Minibinder variants against the ATP synthase F1 delta/epsilon subunit

The target was the eukaryotic ATP synthase F1 complex delta/epsilon subunit N-terminal domain-containing protein.

Target sequence: MLSSSRVALRSLARRAFATDAAAATPTKVTLNLNTPYESFFSNAQVDLVQIPGLVGEYGVTAGHTPIIAQLKPGVIKVHLEREKDVQSFFTPGGFALTHANSVTDIACVELVKIEDIDAAATEASLNQYKAALATAAEGSPEKLDAQIGVDTLQAMLSALSSN

Starting minibinder: SNEENRIFYLIIEKLEDGYRITTIMQYIEDGEIKYKRIFSIELEDKEDVEIIKEIFLNVYRMAGIQEEQIRVIYR

In silico complex, binder last:
């Protein structure tokens, strides 16, 4: 159902959580950022999250309209304080779900801090995937895997160059 | 080795006025079974529950988690 580039951009209904606390206009995003194995942020109060959506990069601030977006390989930037305290993570993919109450949940296949990425090792791996792609049989699973590897590692190297 | 022993639970609970989805990872540490709660969300609409369920299942599969390691539980 959510397996194509035609990911539905639609409102996500969510129950209101509080009366008195909800009376205040939120100035921060409540962020949950996780993989199947780990929670990187749990109900963290952040100023802005920049998200590598499949159809384009976008930013989420307090009060953002509800949306579901599929992620492309790219960088999630978490601004704990806008432009002052920014943590950057590379992800090969996932989904971002923004709710009406300034909560954003991001479920990723994998997350790696940009500062922890070894650029030389990444480039070496890219070259290995390119070689595998060049020799893989047309229509084989090996060719598909090699193409995914090339695309992901090229995005990772691009992320290192921009940061 | 520890990755193949992990079980991923996606628990869908019916509440009085909505639904709750919780994701939990079961793993083994020092011979003991342990659980880590990763994420939880409360939703009003059943249609949104099915969308969120499918999103998490897709993320598990993209991460290379085998079907035998995934448990969807309705309560």
């Amino acid at each position: 159902m959510l397996s194509s580039s035609r990911v539905a951009l639609r409102s996500l209904a969510r129950r209101a959580f509080a009366t008195d606390a909800a009376a205040a206009t939120p100035t921060k995003v409540t962020l949950n950022l996780n993989t199947p194995y780990e929670s990187f942020f749990s109900n963290a109060q952040v100023d802005l999250v920049q998200i590598p959506g499949l159809v384009g990069e976008y930013g989420v601030t307090a009060g953002h309209t509800p949306i579901i977006a599929q992620l492309k390989p790219g960088v999630i930037k978490v601004h704990l304080e806008r432009e002052k305290d920014v943590q950057s993570f590379f992800t090969p993919g996932g989904f971002a779900l923004t709710h009406a109450n300034s909560v954003t949940d991001i479920a990723c296949v994998e997350l790696v801090k940009i500062e922890d990425i070894d650029a030389a090792a990444t480039e070496a791996s890219l070259n290995q995937y390119k070689a595998a792609l060049a020799t893989a049989a047309e229509g084989s699973p090996e060719k598909l895997d090699a193409q995914i590897g090339v695309d992901t590692l090229q995005a990772m190297l691009s992320a290192l160059s921009s940061n | 080795s520890n990755e193949e022993n992990r079980i991923f639970y996606l628990i869908i609970e019916k509440l009085e006025d909505g639904y709750r989805i919780t994701t939990i990872m079961q793993y083994i540490e020092d011979g003991e079974i342990k659980y880590k709660r990763i994420f939880s969300i409360e939703l009003e609409d059943k249609e949104d529950v099915e969308i969120i369920k499918e999103i998490f299942l897709n993320v598990y599969r993209m991460a290379g988690i085998q079907e035998e390691q995934i448990r969807v539980i309705y309560r």

All structures and outcomes here were predicted by computation, and none was measured in an experiment.

1. Bottom line on F8I with I65Q: far poorer predicted binding than the reference (the best design so far, here the starting one). Binder F8, in the first strand, and I65, in a loop, had both rested against target P36 and Y37. The variant could not be placed reliably on the target. Losing nonpolar surface around those two rings was a plausible cause, though the paired edits could not be judged separately here.

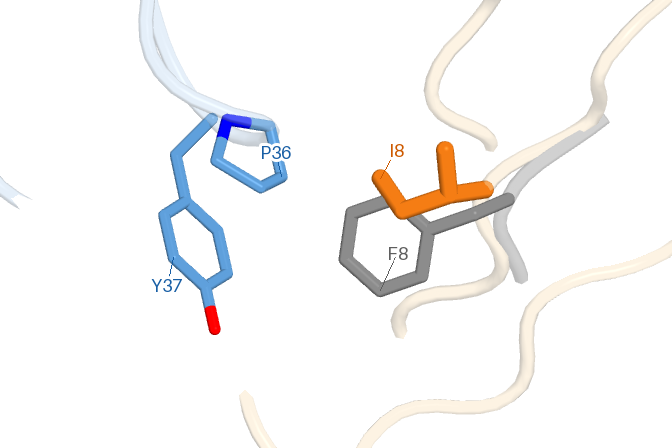
F8I beside target P36 and Y37, overlaid on the reference pose, with the old side chain gray, the new one orange and target residues blue. The close-ups each come from a single predicted structure, whose polar contacts are dashed; the text counts only contacts that most of the models share.

2. According to the prediction, the I38S variant bound worse than the reference. Binder I38, in the third strand, had lain against target N34 and E38, whereas the small, polar serine held no lasting contact. The binder shifted and gained some contacts elsewhere, but its K36 lost a hydrogen bond to the backbone of target Y37. The isoleucine's bulk probably helped seat this strand.

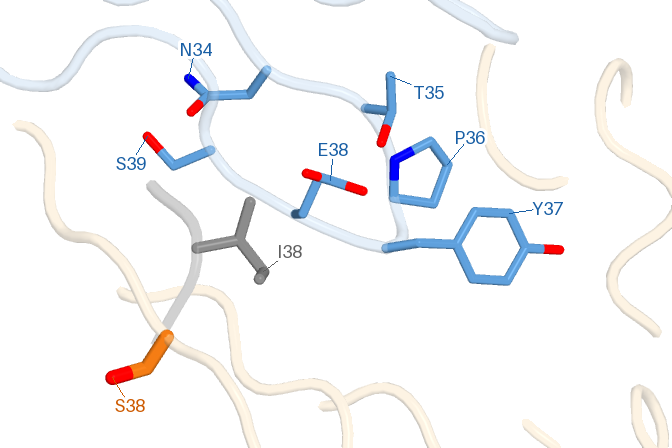
I38S with the target stretch from N34 to S39.

3. With A63M made, recognition of the target was expected to deteriorate sharply. A63, in the binder's helix, had only grazed target P36, Y37 and V109, and with methionine no dependable binding arrangement emerged. The alanine may have occupied a gap too tight for a longer side chain.

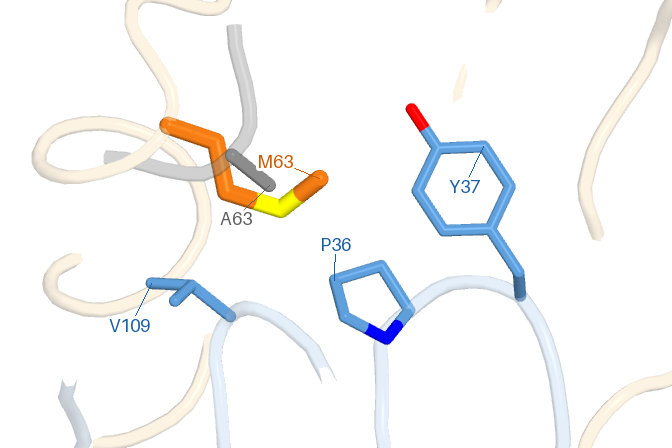
A63M near target P36, Y37 and V109.

4. Relative to the reference, F8I alone was predicted to bind far worse. Isoleucine kept the contact with target Y37 but lost P36, and binder M62 came away from target G93. New contacts from binder R6 and F39 did not compensate. This edit was therefore damaging even without I65Q, which suggested that the position needed the reach and flat face of a ring as well as hydrophobicity.

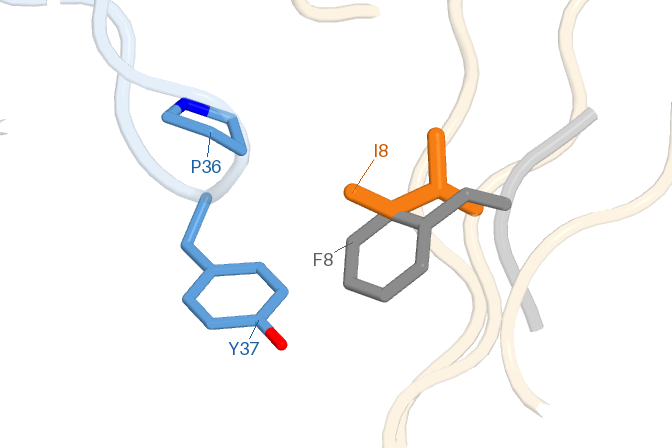
F8I next to target P36 and Y37.

5. Bottom line on F8R: much poorer modelled binding. A flexible, charged side chain replaced the ring that had met target P36 and Y37, and no trustworthy complex was obtained. Arginine had ample length, so reach alone seemed unable to replace aromatic packing.

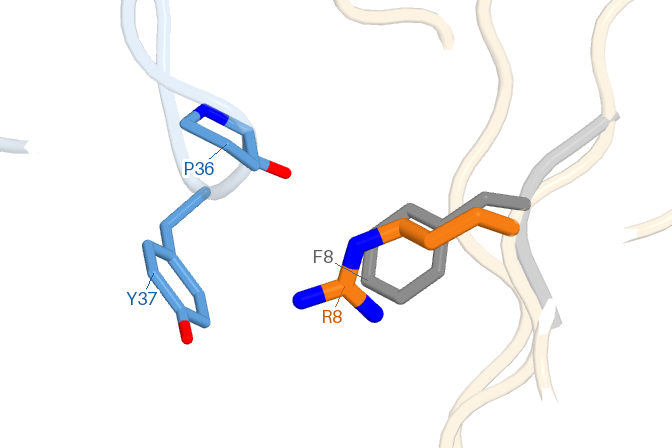
F8R alongside target P36 and Y37.

6. According to the prediction, the E42R variant bound about as well as the reference, which was retained. Binder E42, in the third strand, had formed a salt bridge with target R15. Arginine found no stable partner, while binder F39 picked up target N34. The bridge apparently contributed little, as is common for charge pairs open to water.

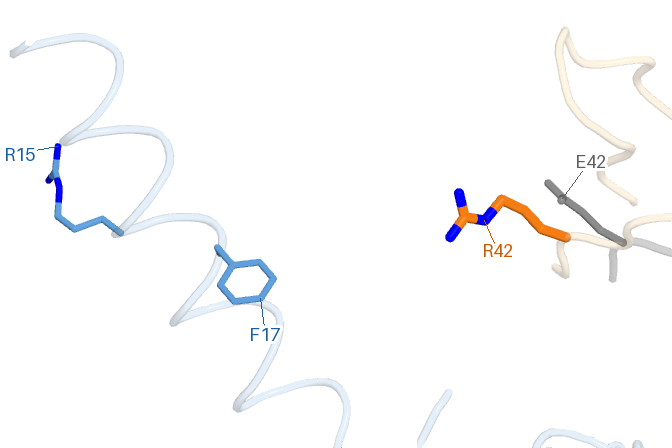
E42R with target R15 and F17.

7. With F8K and D17N made together, computed recognition of the target deteriorated greatly. Lysine still lay against target P36 and Y37, but binder M62 again lost target G93. In a binder loop, D17 had just brushed target R15, and asparagine made no persistent contact. Neither edit was isolated, although the other F8 variants pointed to the missing ring: touching the same residues need not mean fitting them equally well.

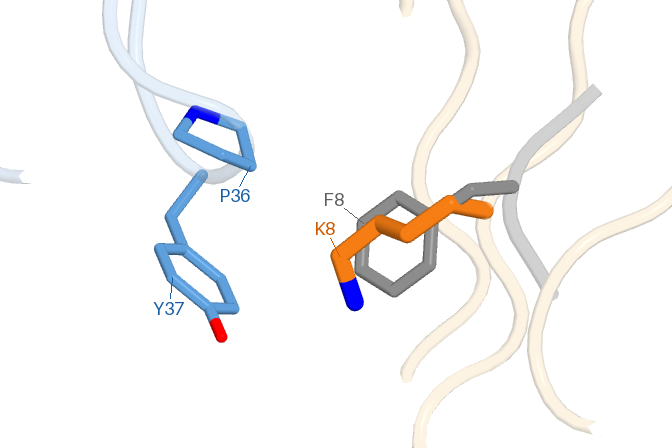
F8K beside target P36 and Y37.

8. Relative to the reference, R37E was predicted to bind better, and this variant became the new reference. Neither arginine nor glutamate at this third-strand position touched the target consistently, and the only gain was binder R6 settling against target Y37. The charge reversal may have acted through longer-range electrostatics or the binder's own structure, but the contacts did not establish a cause.

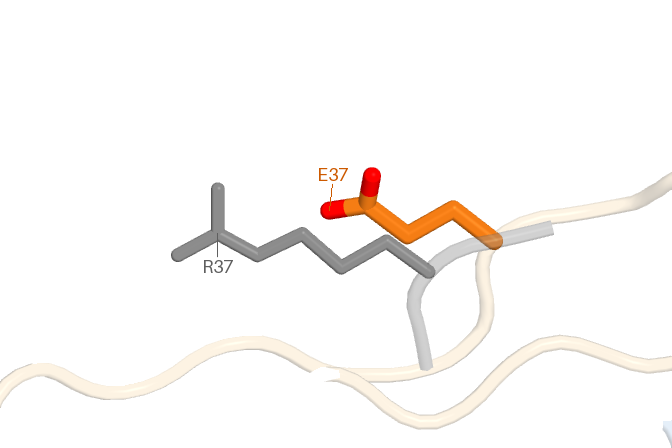
R37E on the binder, with no target residue near enough to be drawn.

9. Bottom line on D48G with A63R, added to the R37E reference: far poorer predicted binding. Both sites lay in the binder's helix, where D48 had no regular target partner in this reference and A63 skimmed target P36, Y37 and V109. The variant's placement was uncertain. Crowding by arginine would have matched the A63M result, but glycine could also have weakened the helix.

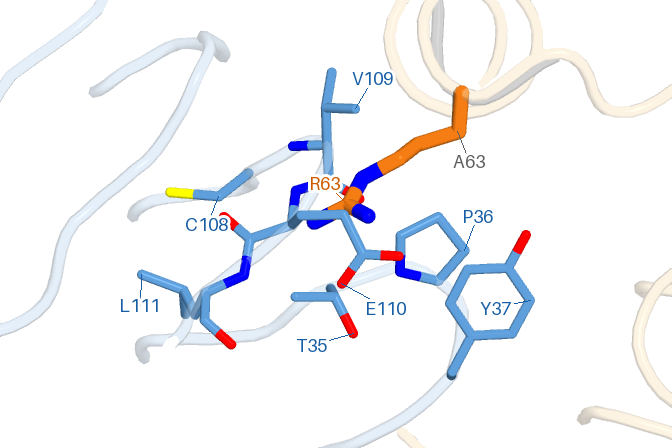
A63R overlaid on the reference pose, among target residues including P36, Y37 and V109.

10. According to the prediction, the variant with R6M and I51R bound much like the reference, and neither edit was kept. Methionine preserved the binder loop's contact with target Y37, which binder S1 and N2 also reached. In the helix, R51 leaned on target I68, which isoleucine had scarcely met. The added contacts brought no evident benefit, unless the two edits offset each other.

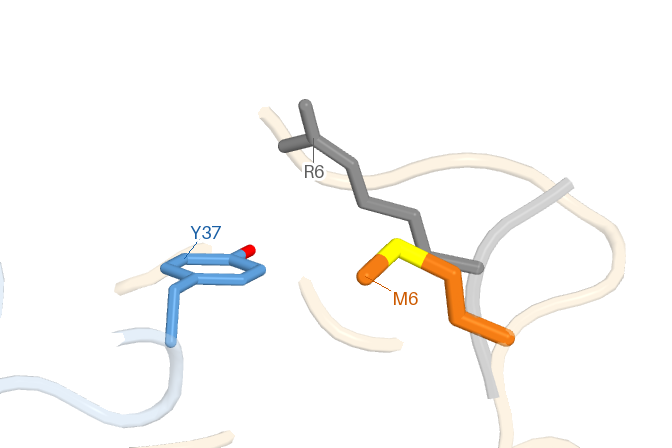
R6M next to target Y37.

11. With A63Y in place, recognition was expected to deteriorate severely. The alanine's light contact with target P36, Y37 and V109 gave way to a complex that could not be modelled with confidence. Tyrosine and methionine had now each failed as single edits despite their different chemistry, making lack of room the simplest inference.

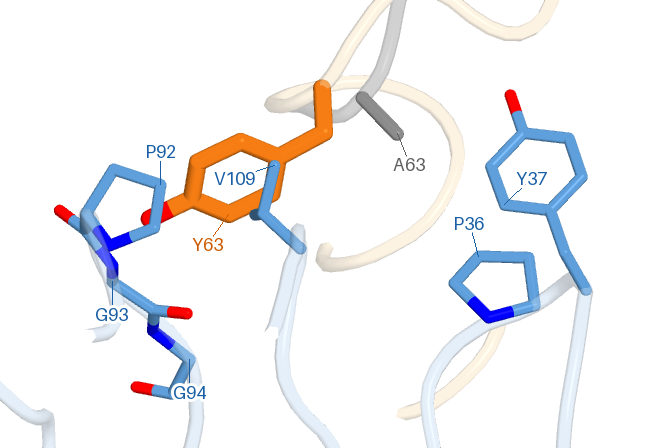
A63Y overlaid on the reference pose, near target P36, Y37, G93 and V109.

12. Relative to the reference, Y60W had about the same predicted binding and was not adopted. Both tyrosine and tryptophan at this position in the binder's helix sat against target P36. Either aromatic face seemed adequate for the proline, and the larger one reached no new partner.

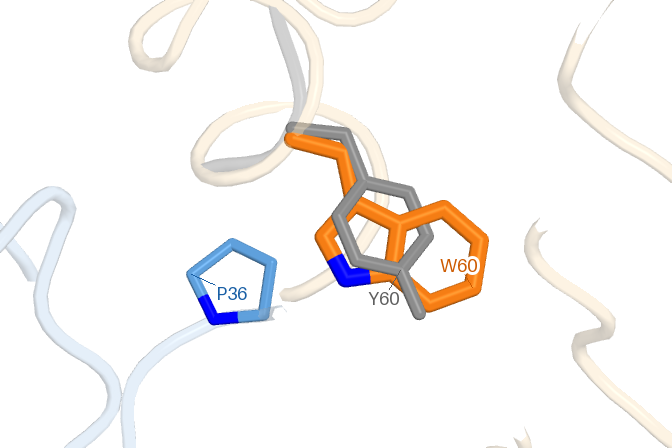
Y60W beside target P36.

13. Bottom line on F39H with I65L: poorer computed binding. In the binder's third strand, F39 had contacted target N32 and D105, while histidine instead touched and hydrogen-bonded to target N34. Binder I65 had met target P36, but leucine only brushed Y37. The binder moved, its I38 losing target N34 and its V59 gaining target C108. The new hydrogen bond apparently did not cover the packing losses, though neither edit could be blamed alone.

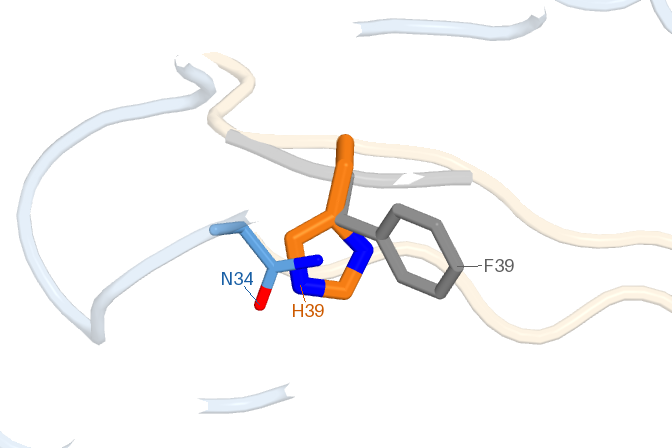
F39H near target N34, with the earlier binder overlaid on the variant's pose.

14. According to the prediction, the M25F variant bound about the same as the reference, which stayed in place. This second-strand binder position contacted target Y37 before and after the edit, although the binder's placement shifted. A sizeable nonpolar side chain seemed sufficient, with no clear advantage from a ring.

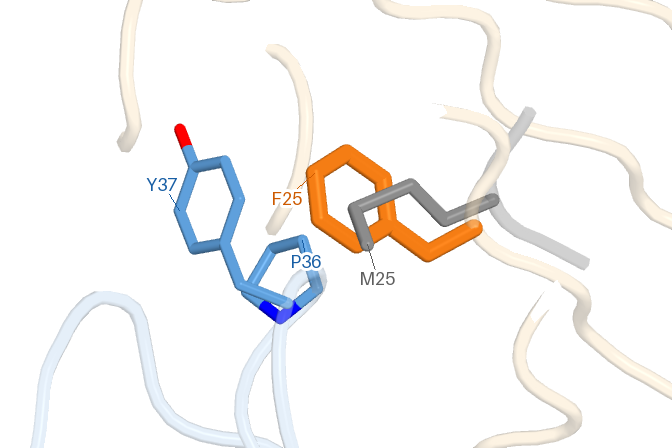
M25F with target P36 and Y37.

15. With V59E made, modelled recognition of the target deteriorated drastically. V59, in the binder's helix, had nestled among target P36, F95, A107 and V109. Glutamate kept P36 and A107 and hydrogen-bonded to the backbone of target C108, but lost F95 and V109. The binder also shifted, separating its F56 from target A107. Placing a charge in this nonpolar patch probably cost more than the hydrogen bond returned.

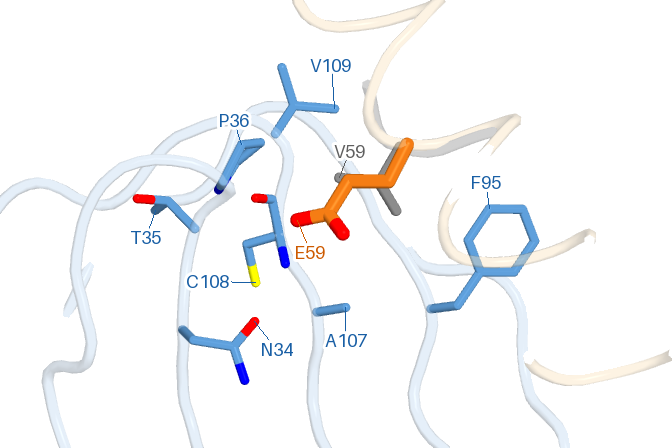
V59E among target residues including P36, F95, A107, C108 and V109.

16. Relative to the reference, F39A with L43A was predicted to bind better, and both third-strand edits were kept. Binder A39 gave up the phenylalanine's contacts with target N32 and D105 and only grazed N34. Binder L43 had lacked a consistent partner, and alanine there just reached target R15. Meanwhile binder I41 gained target D105, and binder D48 gained target L12. Smaller side chains may have let these neighbours settle closer, but neither edit was tried alone.

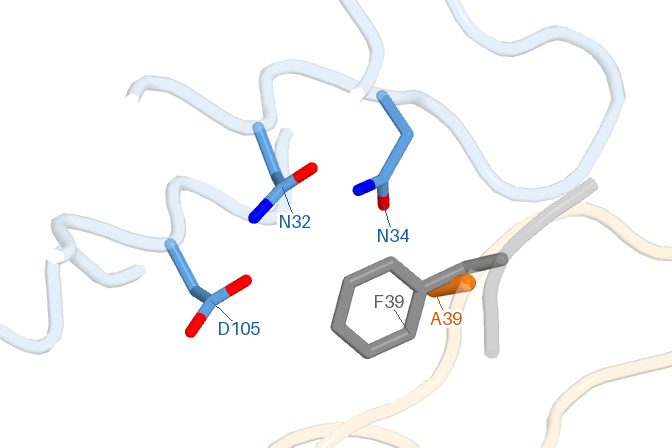
F39A near target N32, N34 and D105.

The best design overall carried R37E, F39A and L43A. It was predicted to bind far better than the starting design, with a confidently modelled interface.

Final sequence: SNEENRIFYLIIEKLEDGYRITTIMQYIEDGEIKYKEIASIEAEDKEDVEIIKEIFLNVYRMAGIQEEQIRVIYR

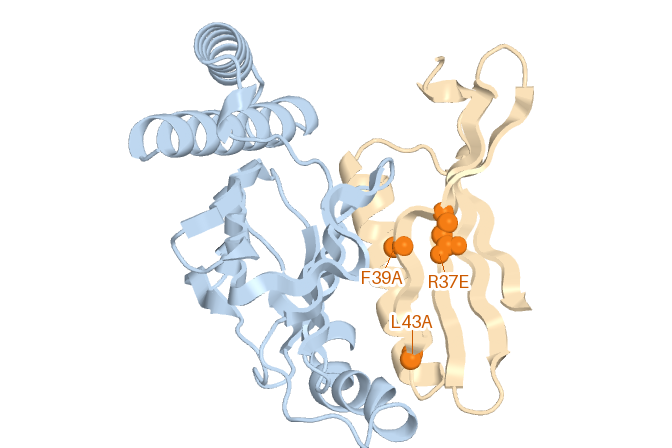
The whole final complex, with the target pale blue, the binder pale orange and the R37E, F39A and L43A side chains as orange spheres.

The predictions favored a binder that enclosed target P36 and Y37 in largely nonpolar side chains. Binder F8 was best left as phenylalanine, and I38 fared better than a small polar replacement. Binder M25, Y60 and I65 added to this enclosure, while K36 hydrogen-bonded to the backbone of target Y37. Position 25 accepted methionine or phenylalanine, and position 60 tyrosine or tryptophan.

Along the binder's helix, I55, F56, V59 and M62 covered the nonpolar target surface formed by F95, L97, A107 and V109. Of these only V59 was varied, and it favored the compact hydrophobic residue over a charged one. Nearby position 63 appeared to need a side chain as small as alanine. On the third strand, the predictions favored glutamate at 37 and alanines together at 39 and 43, although these hardly touched the target, and they were indifferent to the salt bridge from E42.

The edits to avoid, on these predictions, were removing the ring at binder position 8, shrinking 38 to a polar residue, putting a charge at 59 and adding bulk at 63. Variants that gained a hydrogen bond while losing packing had weaker predicted binding.